The target is a cyclase from Gammaproteobacteria.

Target sequence: MPVVEHEAEIAASPQEVFALIDRVETFADYSDAIDTIVRLDDSRYRWRVRVAGVPLSFDVEITEFTPSERFAWRSVTGVPNHGSYRLTPIEGGTHIHLTLEYSLNNHPMEKAVHQAAKPLLRKLSRDIIDKVEAQLKAQRTGPP

Starting minibinder: MKKLTKKEKEKIRMKVIKKFLKELEKQFEKLEKKDSATNDIMYWILFTIFINALGYEMEKIEKQ

The two are predicted to dock like this:
């Protein structure tokens, strides 16, 4: 199965970052691709989304939950995927390590999808690096 | 609905992939305008949604 990994540094404490991840239902407020996210029970959520005009629904199960350190999930329905966030404290913030492992039913297109998505994922990494650099410069020139 | 050849299925798959990647790019652009402090996590979540949506569409094409 293809694996997508991403590392980033966020100018917020591990507790603050984890609190955002833990508020799964509120993610619909950040994107019109998400219609609703409904908690089904202690560990499962139902996502109703709309992508390129196509409505669909899928369920996700939380498989690992260690406050401020780790958050992991797997798909319950549909295309097999699972992923994790790992948080490590650093000076001035949090290092986050993101993984997503998925299969598109072993279609030859899996590599093409991965390659076409790289520019978008690279944009994400760039924005985070810029924020960390700004934070470090502020620490050098300003009083704490 | 008529049965599709392997070549026809591949052509439709590529069309769907291009359409979905374009939509993902639009969603990233909208997110960038809102809040840079939370964008990292939202980019990843949007990518996950995209993969699930694409997977469902690939299964539909395969069954044709």
């Amino acid at each position: 199965m293809p694996v997508v990994e991403h590392e980033a540094e966020i100018a917020a404490s591990p507790q603050e970052v984890f609190a955002l991840i833990d508020r799964v239902e509120t993610f619909a407020d950040y994107s019109d691709a998400i219609d609703t996210i409904v908690r089904l029970d202690d560990s499962r959520y139902r996502w109703r989304v709309r992508v390129a005009g196509v409505p669909l629904s899928f369920d996700v199960e939380i498989t690992e939950f260690t406050p401020s350190e780790r958050f992991a999930w797997r798909s319950v329905t549909g295309v097999p995927n699972h992923g994790s966030y790992r948080l490590t404290p650093i000076e001035g913030g949090t290092h986050i390590h993101l993984t997503l492992e998925y299969s598109l039913n072993n279609h030859p297109m899996e590599k093409a999808v991965h390659q076409a998505a790289k520019p978008l994922l690279r944009k994400l990494s760039r924005d985070i690096i810029d924020k960390v650099e700004a934070q470090l410069k502020a620490q050098r020139t300003g009083p704490p | 609905m008529k049965k599709l050849t392997k070549k026809e299925k591949e052509k439709i798959r590529m069309k769907v992939i291009k359409k979905f990647l374009k939509e993902l790019e639009k969603q990233f652009e909208k997110l960038e305008k809102k809040d840079s402090a939370t964008n990292d996590i939202m980019y990843w979540i949007l990518f996950t949604i995209f993969i699930n949506a694409l997977g469902y569409e690939m299964e539909k094409i395969e069954k044709q």

All structures here are computed models of the complex, and all binding outcomes are predictions rather than measurements.

What do Lys34Glu in the binder's first helix and Leu54Val in its second do? Predicted binding is about the same, so the starting design remains the baseline, the best design so far. Position 34 only grazes the target with either charge, while the shorter Val54 loses target Val113, apparently at little cost.

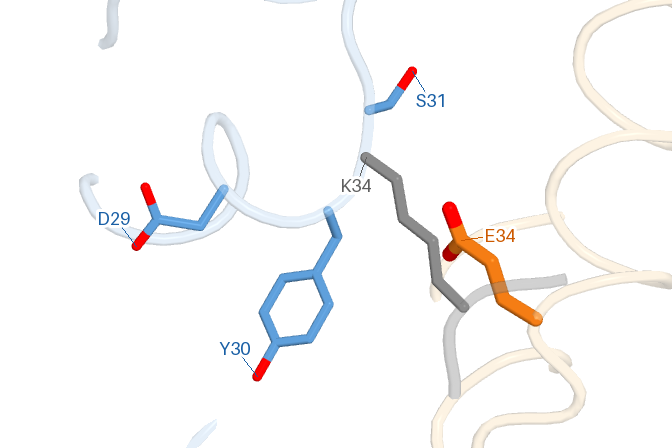
Lys34Glu near target Asp29, Tyr30 and Ser31, with the old side chain gray, the new one orange and target residues blue. In every panel, a dashed line is a polar contact in that particular model; the text counts only contacts that most of the models share.

How do Thr38Gly and Ile45Thr, both in the second helix, fare? Predicted affinity hardly changes, and neither is kept. Gly38 gives up packing against target Leu20, but Thr45, branched like isoleucine, still meets target Phe27 and Trp47, which may explain why it is tolerated.

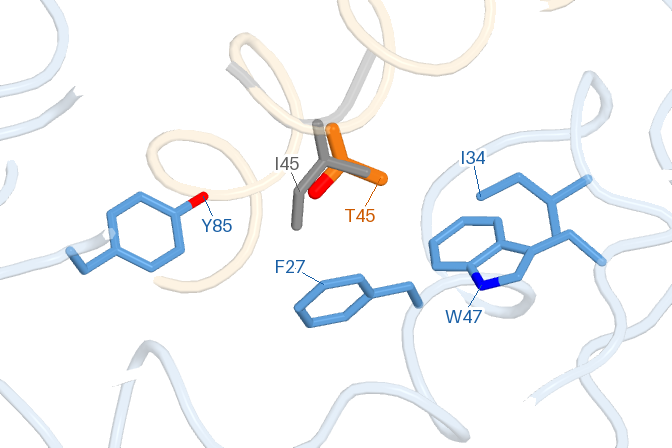
Ile45Thr among target Phe27, Ile34, Trp47 and Tyr85.

What about Ile17Val in the first helix with Asp40Ser in the second? This is a better predicted binder and becomes the baseline. Val17 keeps target Met109 but loses Val113 in this model. Ser40 lies against target Ile128 as aspartate did, so the benefit may come from removing a charge beside a hydrophobic side chain, though the trial does not separate the replacements.

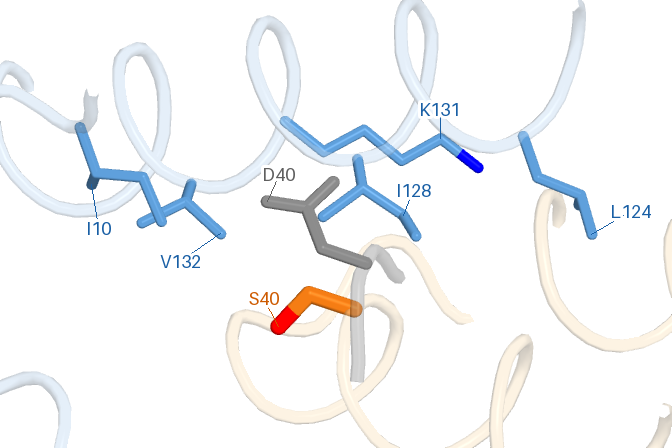
Asp40Ser near target Leu124, Ile128 and Lys131.

What happens with Leu24Lys and Leu46Ile, one in each helix? Predicted binding is far weaker, and the baseline stays. Leu24 only brushed target Leu120, and Leu46 target Ser31 and Ala33. The variant cannot be placed reliably, and those light contacts do not explain why; a new charge or altered branching might disturb the binder's own packing.

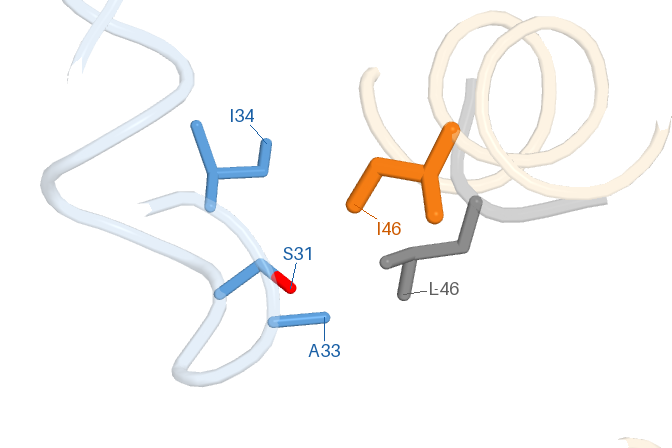
Leu46Ile beside target Ser31, Ala33 and Ile34.

How does the second helix take Phe50Tyr and Ala53Pro? Predicted affinity decreases sharply, so both are dropped. The original residues both rested against target Val51, and the variant has no dependable bound arrangement. Proline breaks a helix's backbone hydrogen bonding, making it the likelier cause, although tyrosine's hydroxyl may also suit this nonpolar spot poorly.

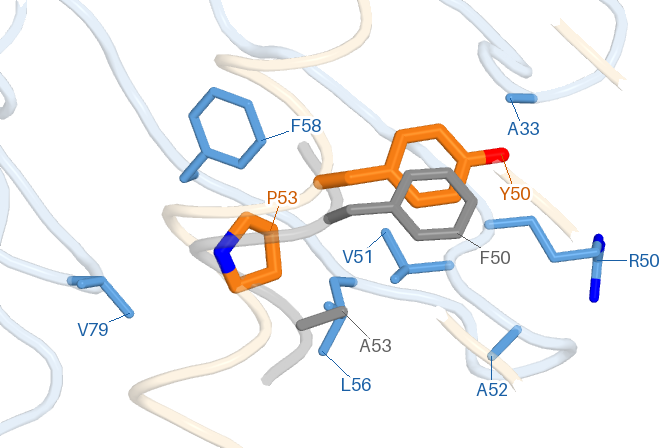
Ala53Pro and Phe50Tyr near target Val51, Leu56 and Phe58.

What comes of Phe20Ile and Gln27Tyr in the first helix, plus Phe50Gly in the second? The result is a far poorer predicted binder and is discarded. Both phenylalanines covered target Val51, and Gln27 hydrogen-bonded to target Ser31 and Asp32. The new contacts are too uncertain to read, but losing aromatic bulk and adding a flexible glycine within a helix could both hurt.

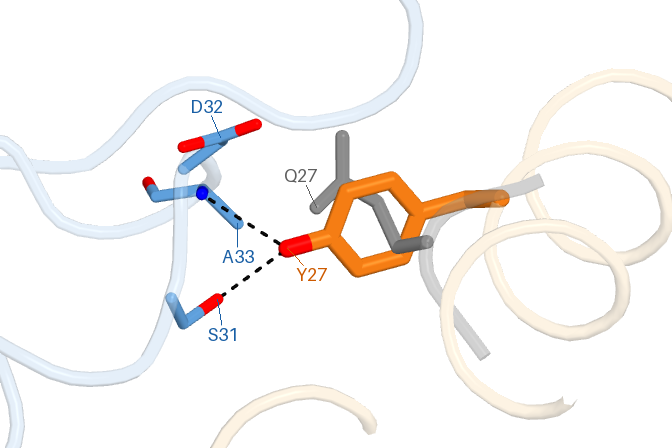
Gln27Tyr beside target Ser31, Asp32 and Ala33.

What if Glu23Asp shortens a side chain in the first helix while Asn52Gln lengthens one in the second? Predicted binding is stronger, and both join the baseline. Asp23 adds contact with target Val51 and a hydrogen bond to the backbone of target Ala52. Gln52 stays against target Phe58 and trades a bond to target Asn81 for one to the backbone of Val79. The new lengths seem to bring similar polar groups within reach of the target's main chain.

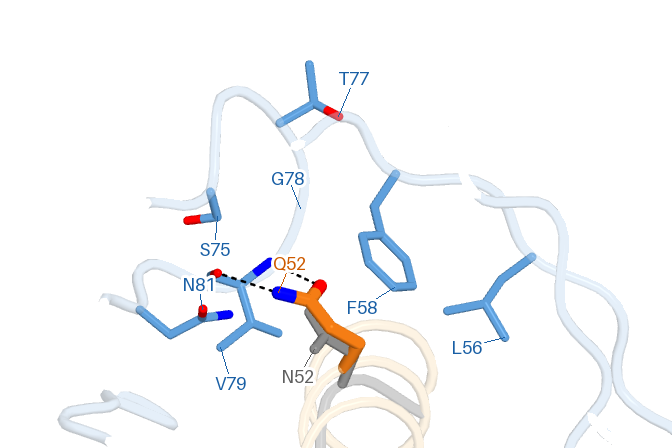
Asn52Gln among target Phe58, Val79 and Asn81.

How does reverting the first helix with Val17Ile work alongside Met58Phe in the second? Predicted affinity increases, and the pair is carried forward. Position 17 touches target Val113 in both of these models. Met58 scarcely reached target Met109, whereas Phe58 settles against it and target Leu104, so the ring's wider hydrophobic coverage is a plausible contributor.

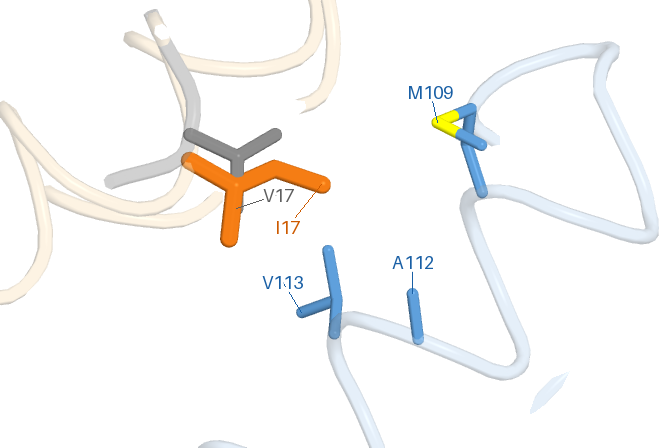
Val17Ile near target Met109, Ala112 and Val113.

What is the effect of Ala53Glu and Phe58Tyr in the second helix? Predicted binding is much weaker, and neither is kept. Glu53 gains a hydrogen bond to the backbone of target Val51, but brings a charge against that residue and target Leu56. Tyr58 keeps target Met109 and loses Leu104. Putting polar groups on these hydrophobic patches probably costs more than the bond returns.

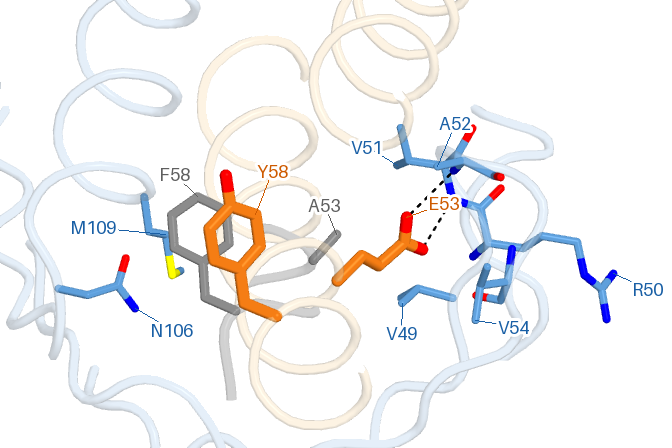
Ala53Glu and Phe58Tyr near target Val51, Val54 and Met109.

Where do the first-helix neighbors Gln27Tyr and Phe28Met lead? They make a poorer predicted binder, leaving the baseline in place. Tyr27 lies against target Asp32 and Ala33 without glutamine's hydrogen bonds, and Met28 keeps target Leu120 but not Leu124. Either loss could account for the decline.

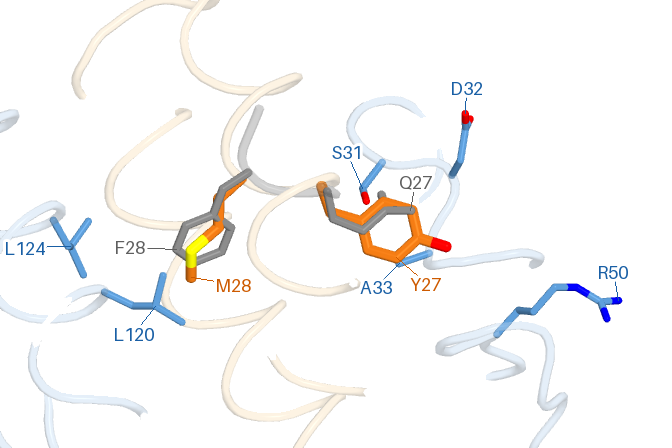
Gln27Tyr and Phe28Met with target Ser31, Asp32, Leu120 and Leu124.

What do Glu10Asp in the first helix and Asp35Leu in the connecting loop change? Predicted affinity stays about level, and the baseline is retained. Asp10 adds a hydrogen bond to target Asn106, while Leu35 forfeits a salt bridge to target Lys131. These effects may cancel, or both may be minor.

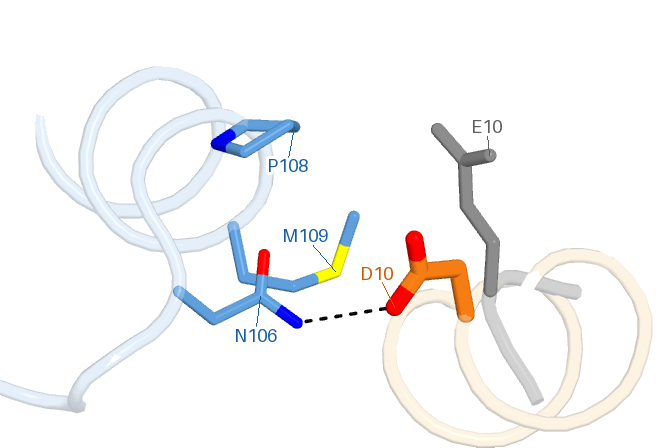
Glu10Asp near target Asn106, Pro108 and Met109.

How does the loop respond to Asp35Gly and Ala37Pro? Stronger predicted binding makes this the new baseline. Gly35 also gives up the salt bridge, while position 37 moves from target Gln135 to target Ala12, Glu16 and Val17. Nearby, binder Ser40 gains a hydrogen bond to target Tyr85. Flexible glycine and rigid proline may together reshape the turn and seat the second helix differently.

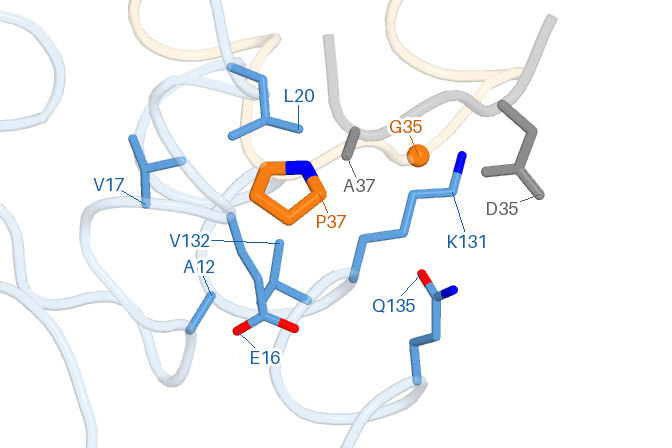
Ala37Pro and Asp35Gly near target Ala12, Glu16, Val17, Lys131 and Gln135.

What if Ile17Val returns, now with Gly55Val in the second helix? Predicted affinity decreases greatly, and both are set aside. Val17 still meets target Val113, and Val55 presses against target Val79 and Leu104, yet binder Met14, Leu21 and Asp23 all lose contacts. Since Val17 appeared in an earlier improvement, crowding where glycine left room is the likelier explanation.

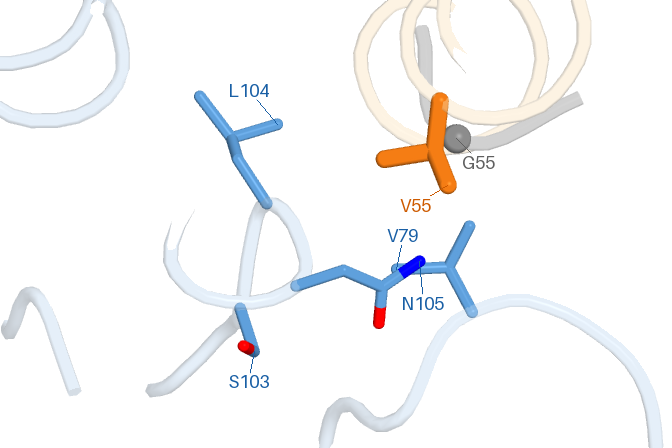
Gly55Val near target Val79 and Leu104.

What follows from Arg13Lys in the first helix with Tyr43Lys and Trp44His in the second? The design is a better predicted binder, and all three enter the baseline. Lys13 preserves contact with target Met109, and Lys43 with target Leu124 and Ile128, presumably through their hydrocarbon stems. Like tryptophan, His44 lies on the target's strands, but it adds hydrogen bonds to target His6 and the backbone of Thr99. A smaller, more polar ring may suit that site, though its share is not isolated.

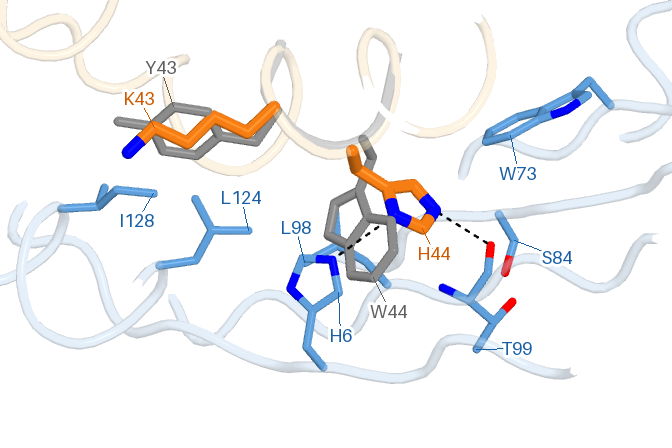
Trp44His and Tyr43Lys with target His6, Thr99, Leu124 and Ile128.

How do Ile41Val and Ile51Met in the second helix compare? Predicted binding is weaker, so the isoleucines stay. The shorter Val41 loses target Ile96, while Met51 extends beyond target Tyr102 to Leu104 and Val113. Binder His44 also loses its bond to target His6, suggesting that the added reach does not offset a looser fit elsewhere.

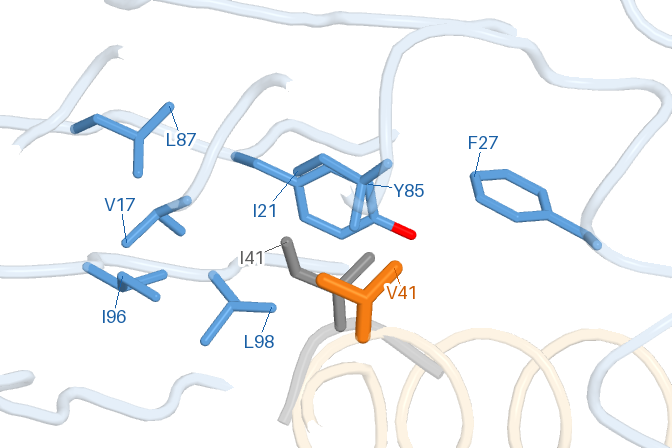
Ile41Val among target Ile21, Tyr85 and Ile96.

And Leu31Ile in the first helix with Ile51His in the second? Predicted affinity decreases, and the baseline holds. Position 31 only skims target Tyr30 either way. His51 adds a hydrogen bond to target Tyr102, but the bond between binder His44 and target His6 disappears again. Both trials at position 51 also pull binder Ile45 off target Trp73, hinting that changes here shift the helix.

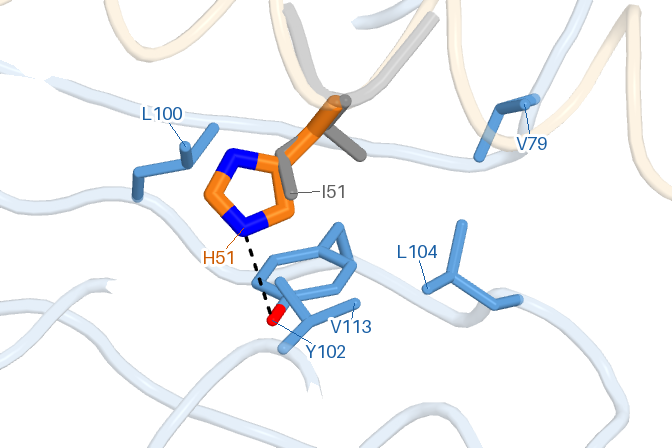
Ile51His near target Tyr102, Leu104 and Val113.

What results from Glu32Asp in the first helix with Thr38Leu and His44Phe in the second? This is a poorer predicted binder and is not adopted. Asp32 escapes the like charge of target Asp127, but Leu38 loses target Ile21. Phe44 keeps histidine's packing partners without its hydrogen bonds, which supports, but does not prove, a role for those bonds.

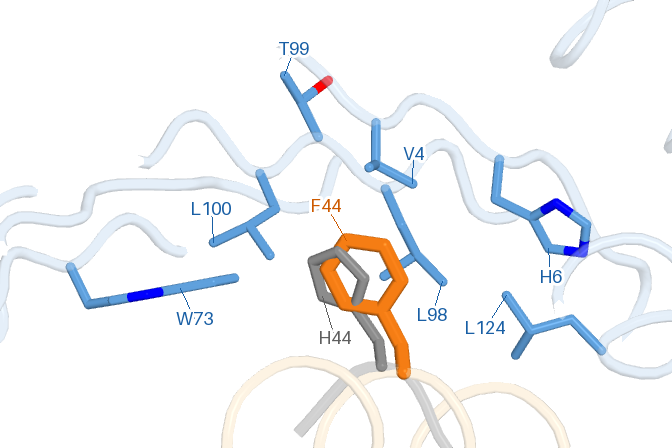
His44Phe among target His6, Trp73, Leu98, Thr99 and Leu100.

Which design comes out best overall? It is the baseline carrying Arg13Lys, Glu23Asp, Asp35Gly, Ala37Pro, Asp40Ser, Tyr43Lys, Trp44His, Asn52Gln and Met58Phe. Its predicted binding is far stronger than the starting design's, and its interface is modeled with confidence.

Final sequence: MKKLTKKEKEKIKMKVIKKFLKDLEKQFEKLEKKGSPTNSIMKHILFTIFIQALGYEFEKIEKQ

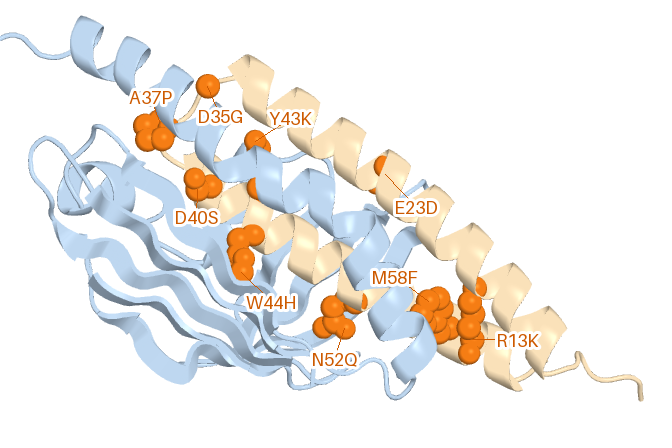
The whole final complex, with the target pale blue, the binder pale orange and side chains that differ from the start as orange spheres.

What, then, does this target want from a binder? The predictions favor two helices with broad hydrophobic contact. In the first, binder Phe20 covers target Val51 and Val54, and binder Phe28 covers target Leu120 and Leu124. In the second, binder Ile41 meets target Ile21 and Ile96, binder Ile51 meets target Tyr102, and binder Phe58 spans target Leu104 and Met109.

Among these contacts, the predictions favor well-placed hydrogen bonds: from binder Asp23, His44 and Gln52 to the target's backbone, and from binder Gln27 to target Ser31 and Asp32. They also favor small, uncharged residues at binder positions 40, 53 and 55, and glycine with proline in the loop.

They disfavor proline or charge at binder position 53, bulk at 55, and the loss of aromatic packing or hydrogen bonds at the sites above. Because every trial combines replacements, these preferences for individual positions remain inferences.